Researcher: The site on our target, a bacterial DUF2283 domain-containing protein, features a phenylalanine on a helix beside a run of hydrophobic strand residues. The binder is a nanobody.

The target sequence, which may be one domain of the protein, is: MKISYDPKIDAMYICFKSGKYDRTKKITDDILVDVTKKGDVLGLEILDAKKQFGDIKQAKIEFSPKPSYQSA

The starting nanobody is: QVQLVESGGGLVQAGGSLRLSCAASGYTDSIGIMGWFRQAPGKEREGVAAMFRKSGTTLYADSVKGRFTISRDKGKNTVYLQMDSLKPEDTATYYCAAVSQTLGGYISEQWGQGTQVTVSS

This is the structural model for those sequences.
């Protein structure tokens, strides 16, 4: 399970597993579920996340190592 | 910190029922979501049901909708999974999980140790 939080829009995404995305189901205005064609849950998008968790310090920004690359 | 302890697993015949419990302890006010996952041998762990602690909003995987019910006690620190109309394909280790905010303000996940559910035909 991988969790990310974007403080600019107060949105959290929880990724449960990889798979082929088919559609997003609206549970509520603030809670969305991404599913496969078979209905397997891929992840959750949580809007207005402070309502669920209270004030969130900045989420850990996950940096992929960027290739060293310089153009003039 | 949050600790999770599952109970209620066992062996049951197809068509039967079981109720799983997950008791949370520690810094439980920090919990935003509690839920259940399961993993059958040779398969990836999959989400089963979840409940948002403050709103009580529930969600279910399509494979269990209408058969499984997530609920909680009045204190909101224990969640239950009522499993009805059990099928052999529901056989798995069931894990309780929580998504919570640490004292430092970061979001983390916690897992229980798992409880075995075996459904015989």

Modeller: That phenylalanine is the target's F53. Numbering runs sequentially along each chain, with no antibody scheme. All the structures and binding outcomes here come from computation, not measurement.

Researcher: Quick sanity check on G32F in the binder's CDR1: gain, loss, or wash?

Modeller: A predicted loss. G32 only grazes the target's Q52 and F53, and with phenylalanine there the complex has no reliable modelled arrangement. The ring may not fit, or the loop may need glycine's backbone freedom.

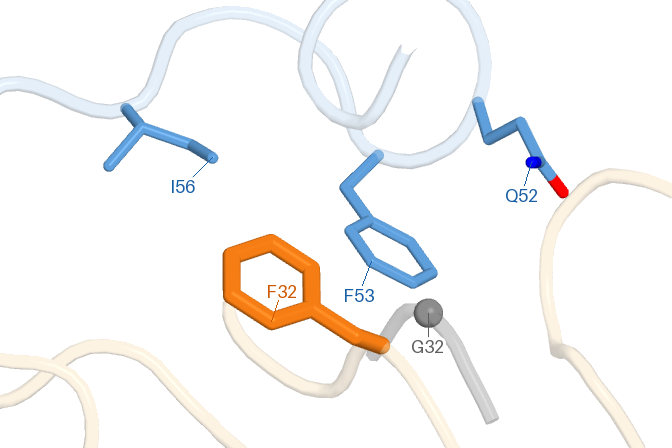
G32F beside target Q52, F53 and I56, with the old residue in gray, the new one in orange and the target's residues in blue. Only one of the repeated predictions is pictured each time, with dashes for its possible hydrogen bonds; some don't hold up in repeat predictions, and the text doesn't count them.

Researcher: If the binder carried E109D in CDR3, would its binding get stronger?

Modeller: No, it is predicted to weaken sharply. E109 rests against the target's M1, whereas the mutant cannot be placed with confidence. Aspartate keeps the charge but is one methylene shorter, so glutamate's reach may matter.

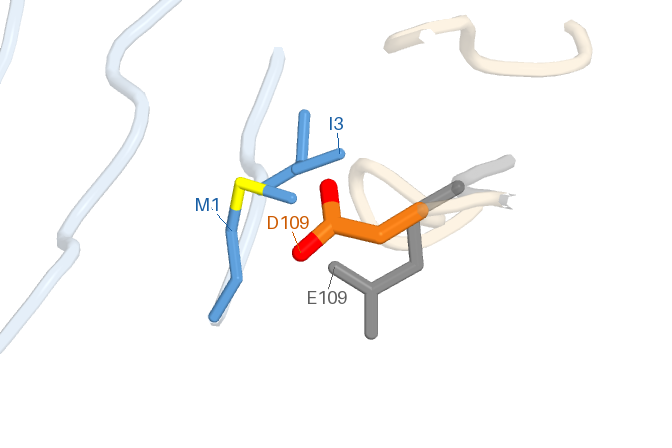
E109D near target M1 and I3, with the mutant laid onto the parent's pose.

Researcher: Is complex formation favoured or disfavoured by V99I, also in CDR3?

Modeller: Neither, as modelled. V99 packs against the target's I3, I14 and F53, and isoleucine keeps these and adds M1. This greasy patch seems to accept either branched side chain without rewarding the extra carbon, so valine stays.

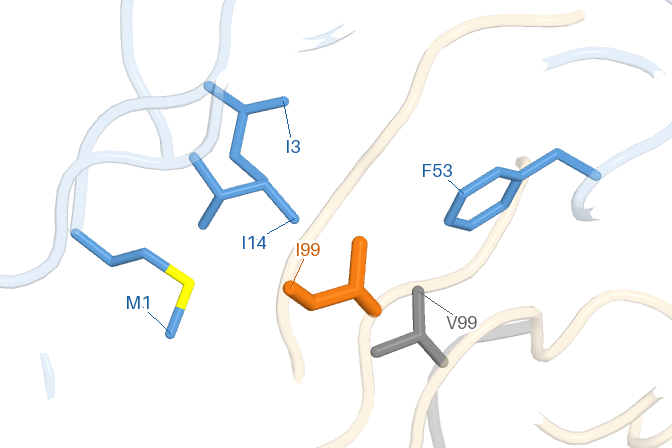
V99I among target M1, I3, I14 and F53.

Researcher: Would the F52N mutant, changed in CDR2, bind less well than the parent sequence?

Modeller: Yes, less well by prediction. The binder's F52 lies against the target's I31, I46 and Q52, and with asparagine no dependable pose emerges. A small polar amide is probably a poor partner for those isoleucines.

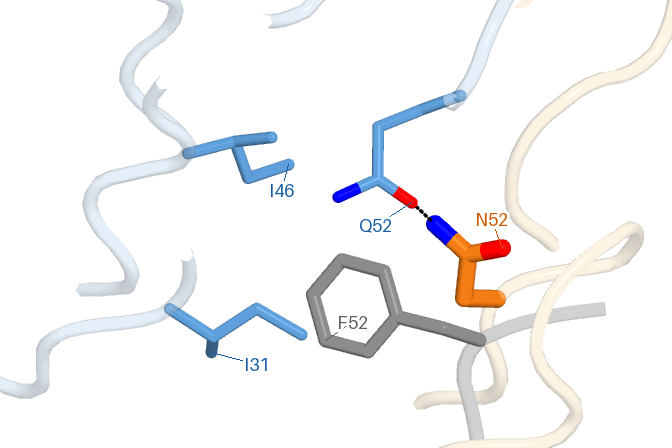
F52N with target I31, I46 and Q52.

Researcher: Say we put Q101I into CDR3. Gain, loss, or no real change?

Modeller: A predicted gain. Q101 hydrogen-bonds to the backbone of the target's D55, while isoleucine instead packs against F53 and I56. Covering those hydrophobic side chains is plausibly worth more than a hydrogen bond that water could also supply. The gain comes even though binder V99 loses target I14 and binder I107 loses F53. Q101I joins the parent sequence.

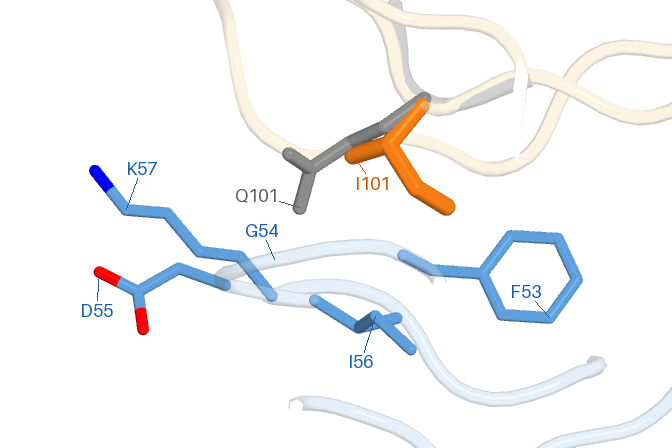
Q101I beside the target stretch from F53 to K57.

Researcher: Tighter or looser binding after E109F?

Modeller: Looser, the prediction says. Glutamate touches the target's M1, while phenylalanine reaches M1, I3 and F63 and forms backbone hydrogen bonds with E62 and S64. Binder L59, G104 and Y106 also pick up contacts. However, binder V99 and I107 come off target I3, and W111 comes off M1. The ring may be displacing useful packing, so a residue with more contacts need not make a better interface.

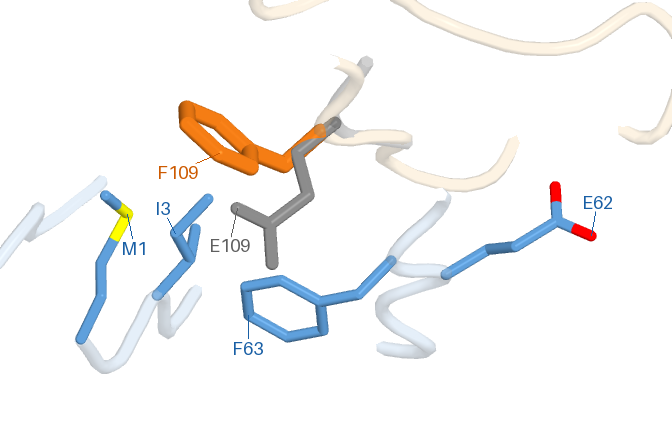
E109F with target M1, I3, E62 and F63, with the old binder laid onto the new pose.

Researcher: A quick check on G105R in CDR3: gain, loss, or wash?

Modeller: A computed loss. G105 makes a backbone-to-backbone hydrogen bond with the target's K57, which arginine gives up for packing on Q58. Its neighbours also let go, Y106 of target Q58 and I107 of target I56. I infer that this stretch of loop sits best with no side chain at 105.

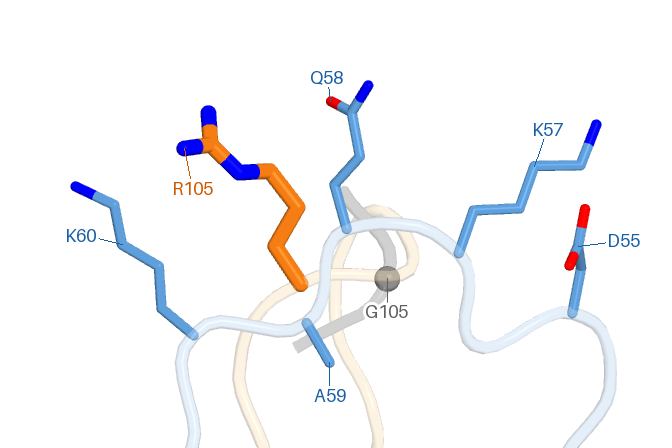
G105R near target D55, K57, Q58, A59 and K60.

Researcher: Would F52Y strengthen binding?

Modeller: No, it is expected to weaken it greatly. Phenylalanine's packing on target I31, I46 and Q52 gives way to an uncertain pose, although tyrosine adds only a hydroxyl. That group may be crowded or lack a hydrogen-bond partner. Together with F52N, this suggests the spot wants a wholly nonpolar side chain.

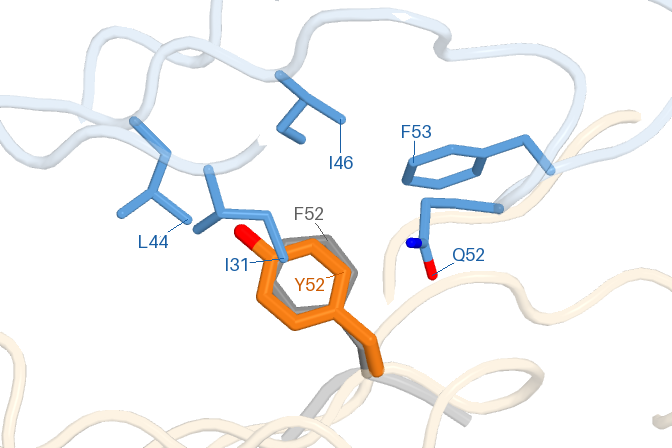
F52Y with target I31, L44, I46, Q52 and F53.

Researcher: Does L59I in CDR2 favour or disfavour the complex?

Modeller: It favours it, as modelled. Leucine touches only the target's L44, whereas isoleucine also reaches F16, I27 and V33. Branching nearer the backbone seems to suit this hydrophobic surface. Elsewhere, binder I33 gains target I14, F37 gains M1, and G47 forms a backbone hydrogen bond with F16, while binder D62 loses its salt bridge to K25. The parent sequence now carries L59I/Q101I.

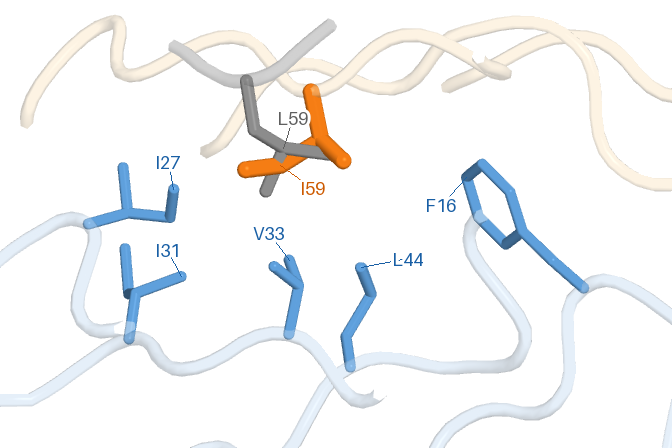
L59I among target F16, I27, I31, V33 and L44.

Researcher: Would G32E bind less well than that parent sequence?

Modeller: Yes, far less well in the prediction. Where glycine skims the target's Q52 and F53, glutamate presses on F53, bringing a charge near a nonpolar ring. The new I33, F37 and G47 contacts vanish, and binder E46 ends up near the like-charged target D40. Binder F52 gains F53 and the D62 salt bridge to K25 returns, but apparently neither compensates.

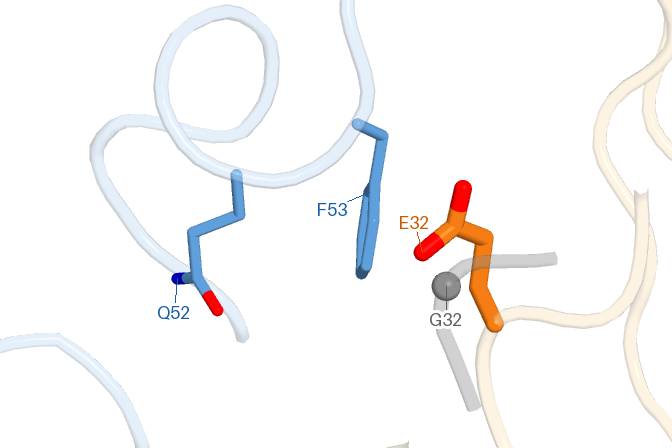
G32E beside target Q52 and F53.

Researcher: Suppose we make G105A. Gain, loss, or no real change?

Modeller: A predicted loss. Alanine keeps glycine's backbone hydrogen bond to the target's K57 and adds packing on I56 and K57, so the local contacts do not explain it. The I33, F37 and G47 contacts disappear again. Since arginine also fares worse, glycine's flexibility may count for more than that bond alone.

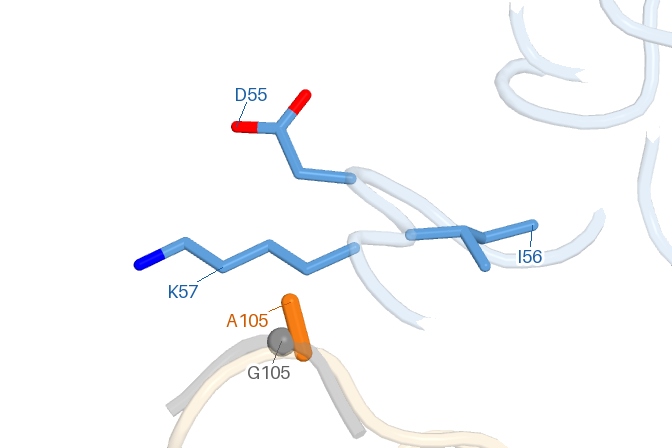
G105A with target D55, I56 and K57.

Researcher: Tighter or looser with G32S?

Modeller: Much looser, as computed. Serine turns glycine's glancing contact into packing on the target's F53, while binder I33 loses target I14, and both G47 and I59 lose F16. Serine is small and uncharged, so bulk or charge alone cannot account for the trouble at position 32.

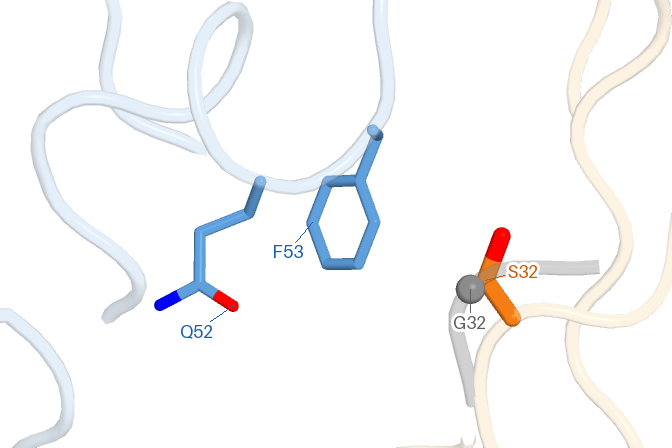
G32S beside target Q52 and F53.

Researcher: And G32Y: gain, loss, or wash?

Modeller: A large predicted loss. In place of glycine's light touch on target Q52 and F53, there is no trustworthy pose to inspect. Aromatic, acidic and small polar replacements all fare worse, which points to a need for glycine itself, for either its size or its backbone angles.

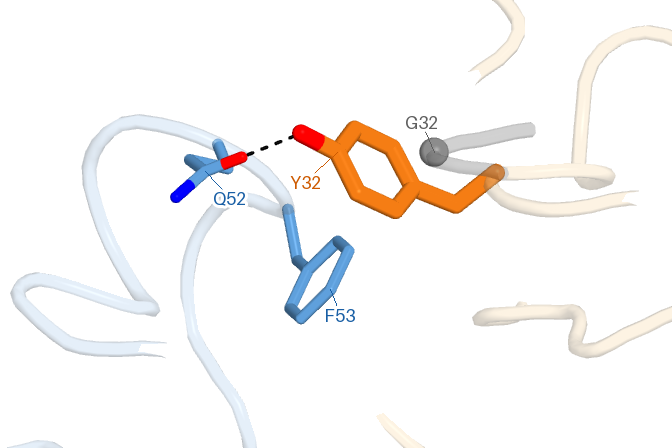
G32Y beside target Q52 and F53.

Researcher: If CDR1 carried I33T, would binding get stronger?

Modeller: No, it should weaken greatly, by prediction. The binder's I33 packs against the target's I14 and F53, and the threonine mutant finds no well-defined placement. Threonine keeps the branching but is smaller and carries a hydroxyl, which probably suits this hydrophobic patch badly.

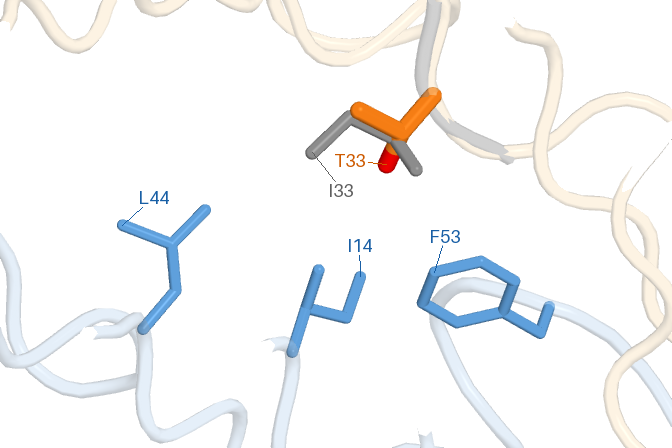
I33T near target I14, L44 and F53, with the mutant laid onto the parent's pose.

Researcher: Is complex formation favoured or disfavoured by Y106K in CDR3?

Modeller: Disfavoured in the prediction. Y106 both packs against and hydrogen-bonds to the target's Q58, which lysine hardly reaches. Binder G105 gains a backbone hydrogen bond to Q58, but the I33, F37 and G47 contacts drop out. A flexible, charged chain seems a poor stand-in for a flat ring with a polar tip.

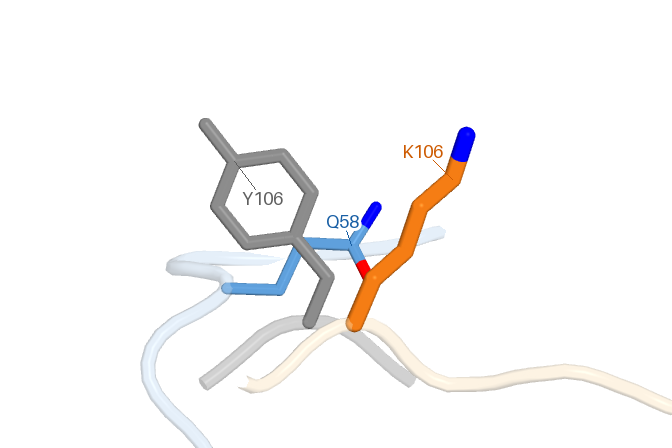
Y106K beside target Q58.

Researcher: Would the I33L mutant bind less well than the parent sequence?

Modeller: No, it is predicted to bind better. Leucine keeps isoleucine's contact with the target's F53 and gives up I14. Nearby, binder F52 gains F53 and S55 hydrogen-bonds to Q52, so leucine may let CDR2 settle better against the helix. The contacts only partly explain the result, because binder K54 loses a hydrogen bond to the backbone of target K51, G47 and I59 lose F16, and E46 approaches D40. The G47 bond, missing in several weaker mutants too, therefore looks dispensable. The parent sequence becomes I33L/L59I/Q101I.

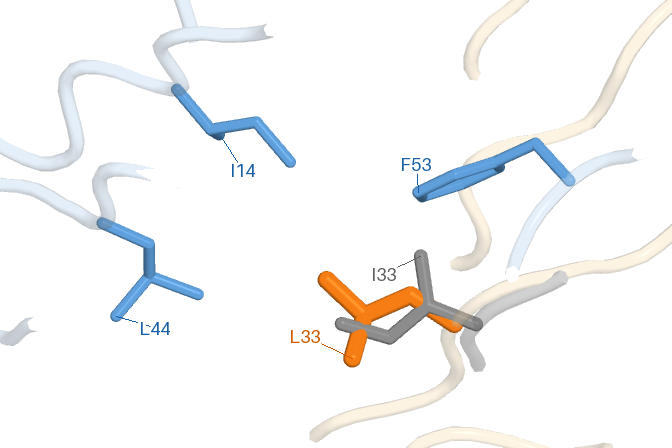
I33L with target I14, L44 and F53.

Researcher: Say we introduce Y106S. Gain, loss, or no real change?

Modeller: A modelled loss. Serine has a hydroxyl but barely reaches the target's Q58, so tyrosine's packing and hydrogen bond both go. Binder E44 also loses its hydrogen bond to the backbone of target S18, and V99 leaves M1. As with lysine, the missing ring is the likely cause.

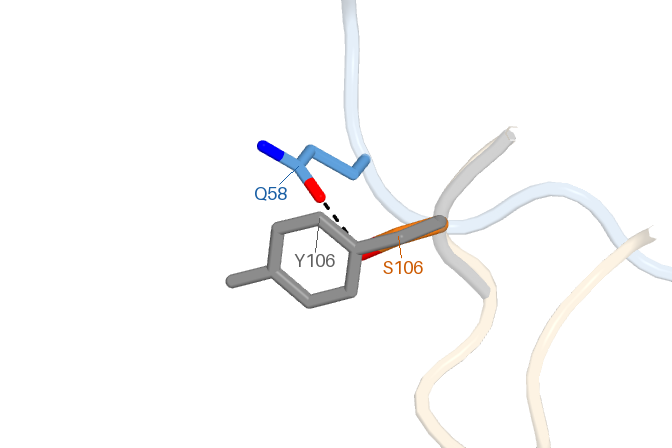
Y106S beside target Q58.

Researcher: Tighter or looser after S30G in CDR1?

Modeller: Neither, really, in the prediction. Position 30 makes no lasting contact with the target as serine or as glycine, which probably explains the indifference. Binder V99 regains target I14 without a clear benefit, and serine stays.

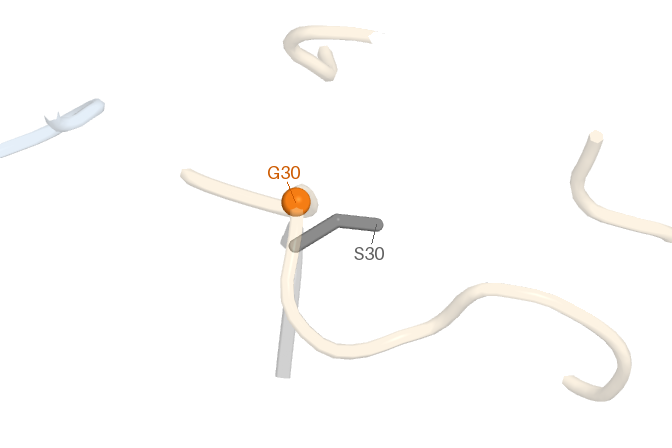
S30G, with no target residue close enough to be drawn.

Researcher: A quick check on I59L: gain, loss, or wash?

Modeller: A predicted loss. In this parent sequence I59 packs against the target's V33 and L44, and reverting to leucine leaves only L44. Binder F37 loses target M1, and the hydrogen bonds from E44 to S18 and from D62 to G39 go too. The preference for isoleucine thus holds with either residue at position 33.

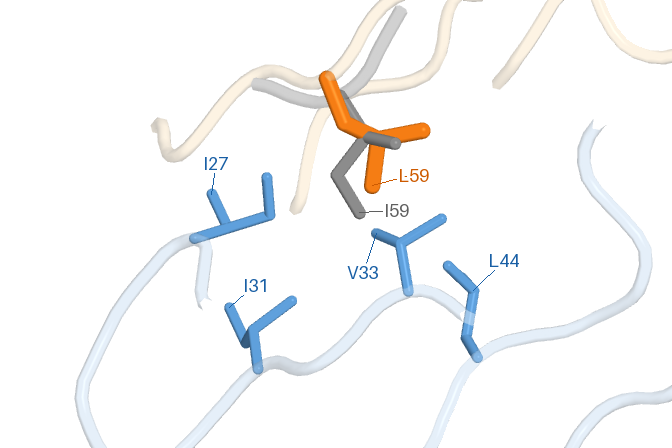
I59L among target I27, I31, V33 and L44.

Researcher: Which design comes out best overall?

Modeller: The one carrying I33L/L59I/Q101I. It is predicted to bind far better than the start, and its modelled interface is confident.

Its sequence is: QVQLVESGGGLVQAGGSLRLSCAASGYTDSIGLMGWFRQAPGKEREGVAAMFRKSGTTIYADSVKGRFTISRDKGKNTVYLQMDSLKPEDTATYYCAAVSITLGGYISEQWGQGTQVTVSS

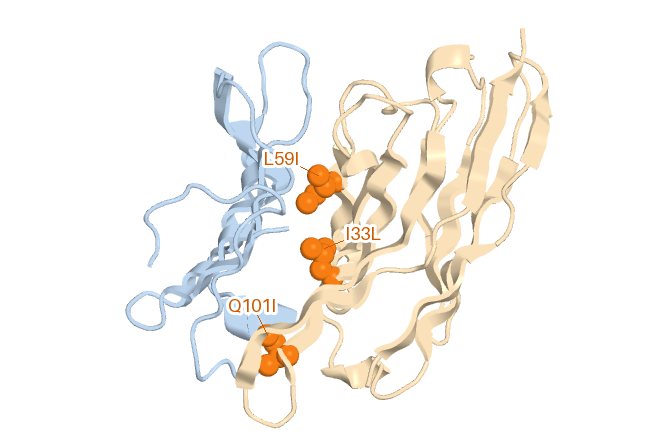
The whole final complex, with the target in pale blue, the binder in pale orange and the side chains that differ from the start as orange spheres.

Researcher: What does this target want from a binder?

Modeller: The predictions favour closely fitted hydrophobic side chains around the target's F53 and the neighbouring strands. On the binder, that means leucine at 33, isoleucine at 101, and valine or isoleucine at 99, all against F53. It also means phenylalanine at 52 against I31, I46 and F53, and isoleucine at 59 against V33 and L44. Shape matters as well as greasiness, since leucine is preferred at 33 and isoleucine at 59.

Around that core, they favour glycine at 32 and 105, tyrosine at 106 for the target's Q58, and glutamate at 109 beside M1. Binder F37, I107 and W111 add packing and D62 forms salt bridges with target R23 and K25, though no substitution tests these. The predictions argue against polar groups at 33 or 52, side chains on those two glycines, dropping the ring at 106, and a shorter or aromatic residue at 109.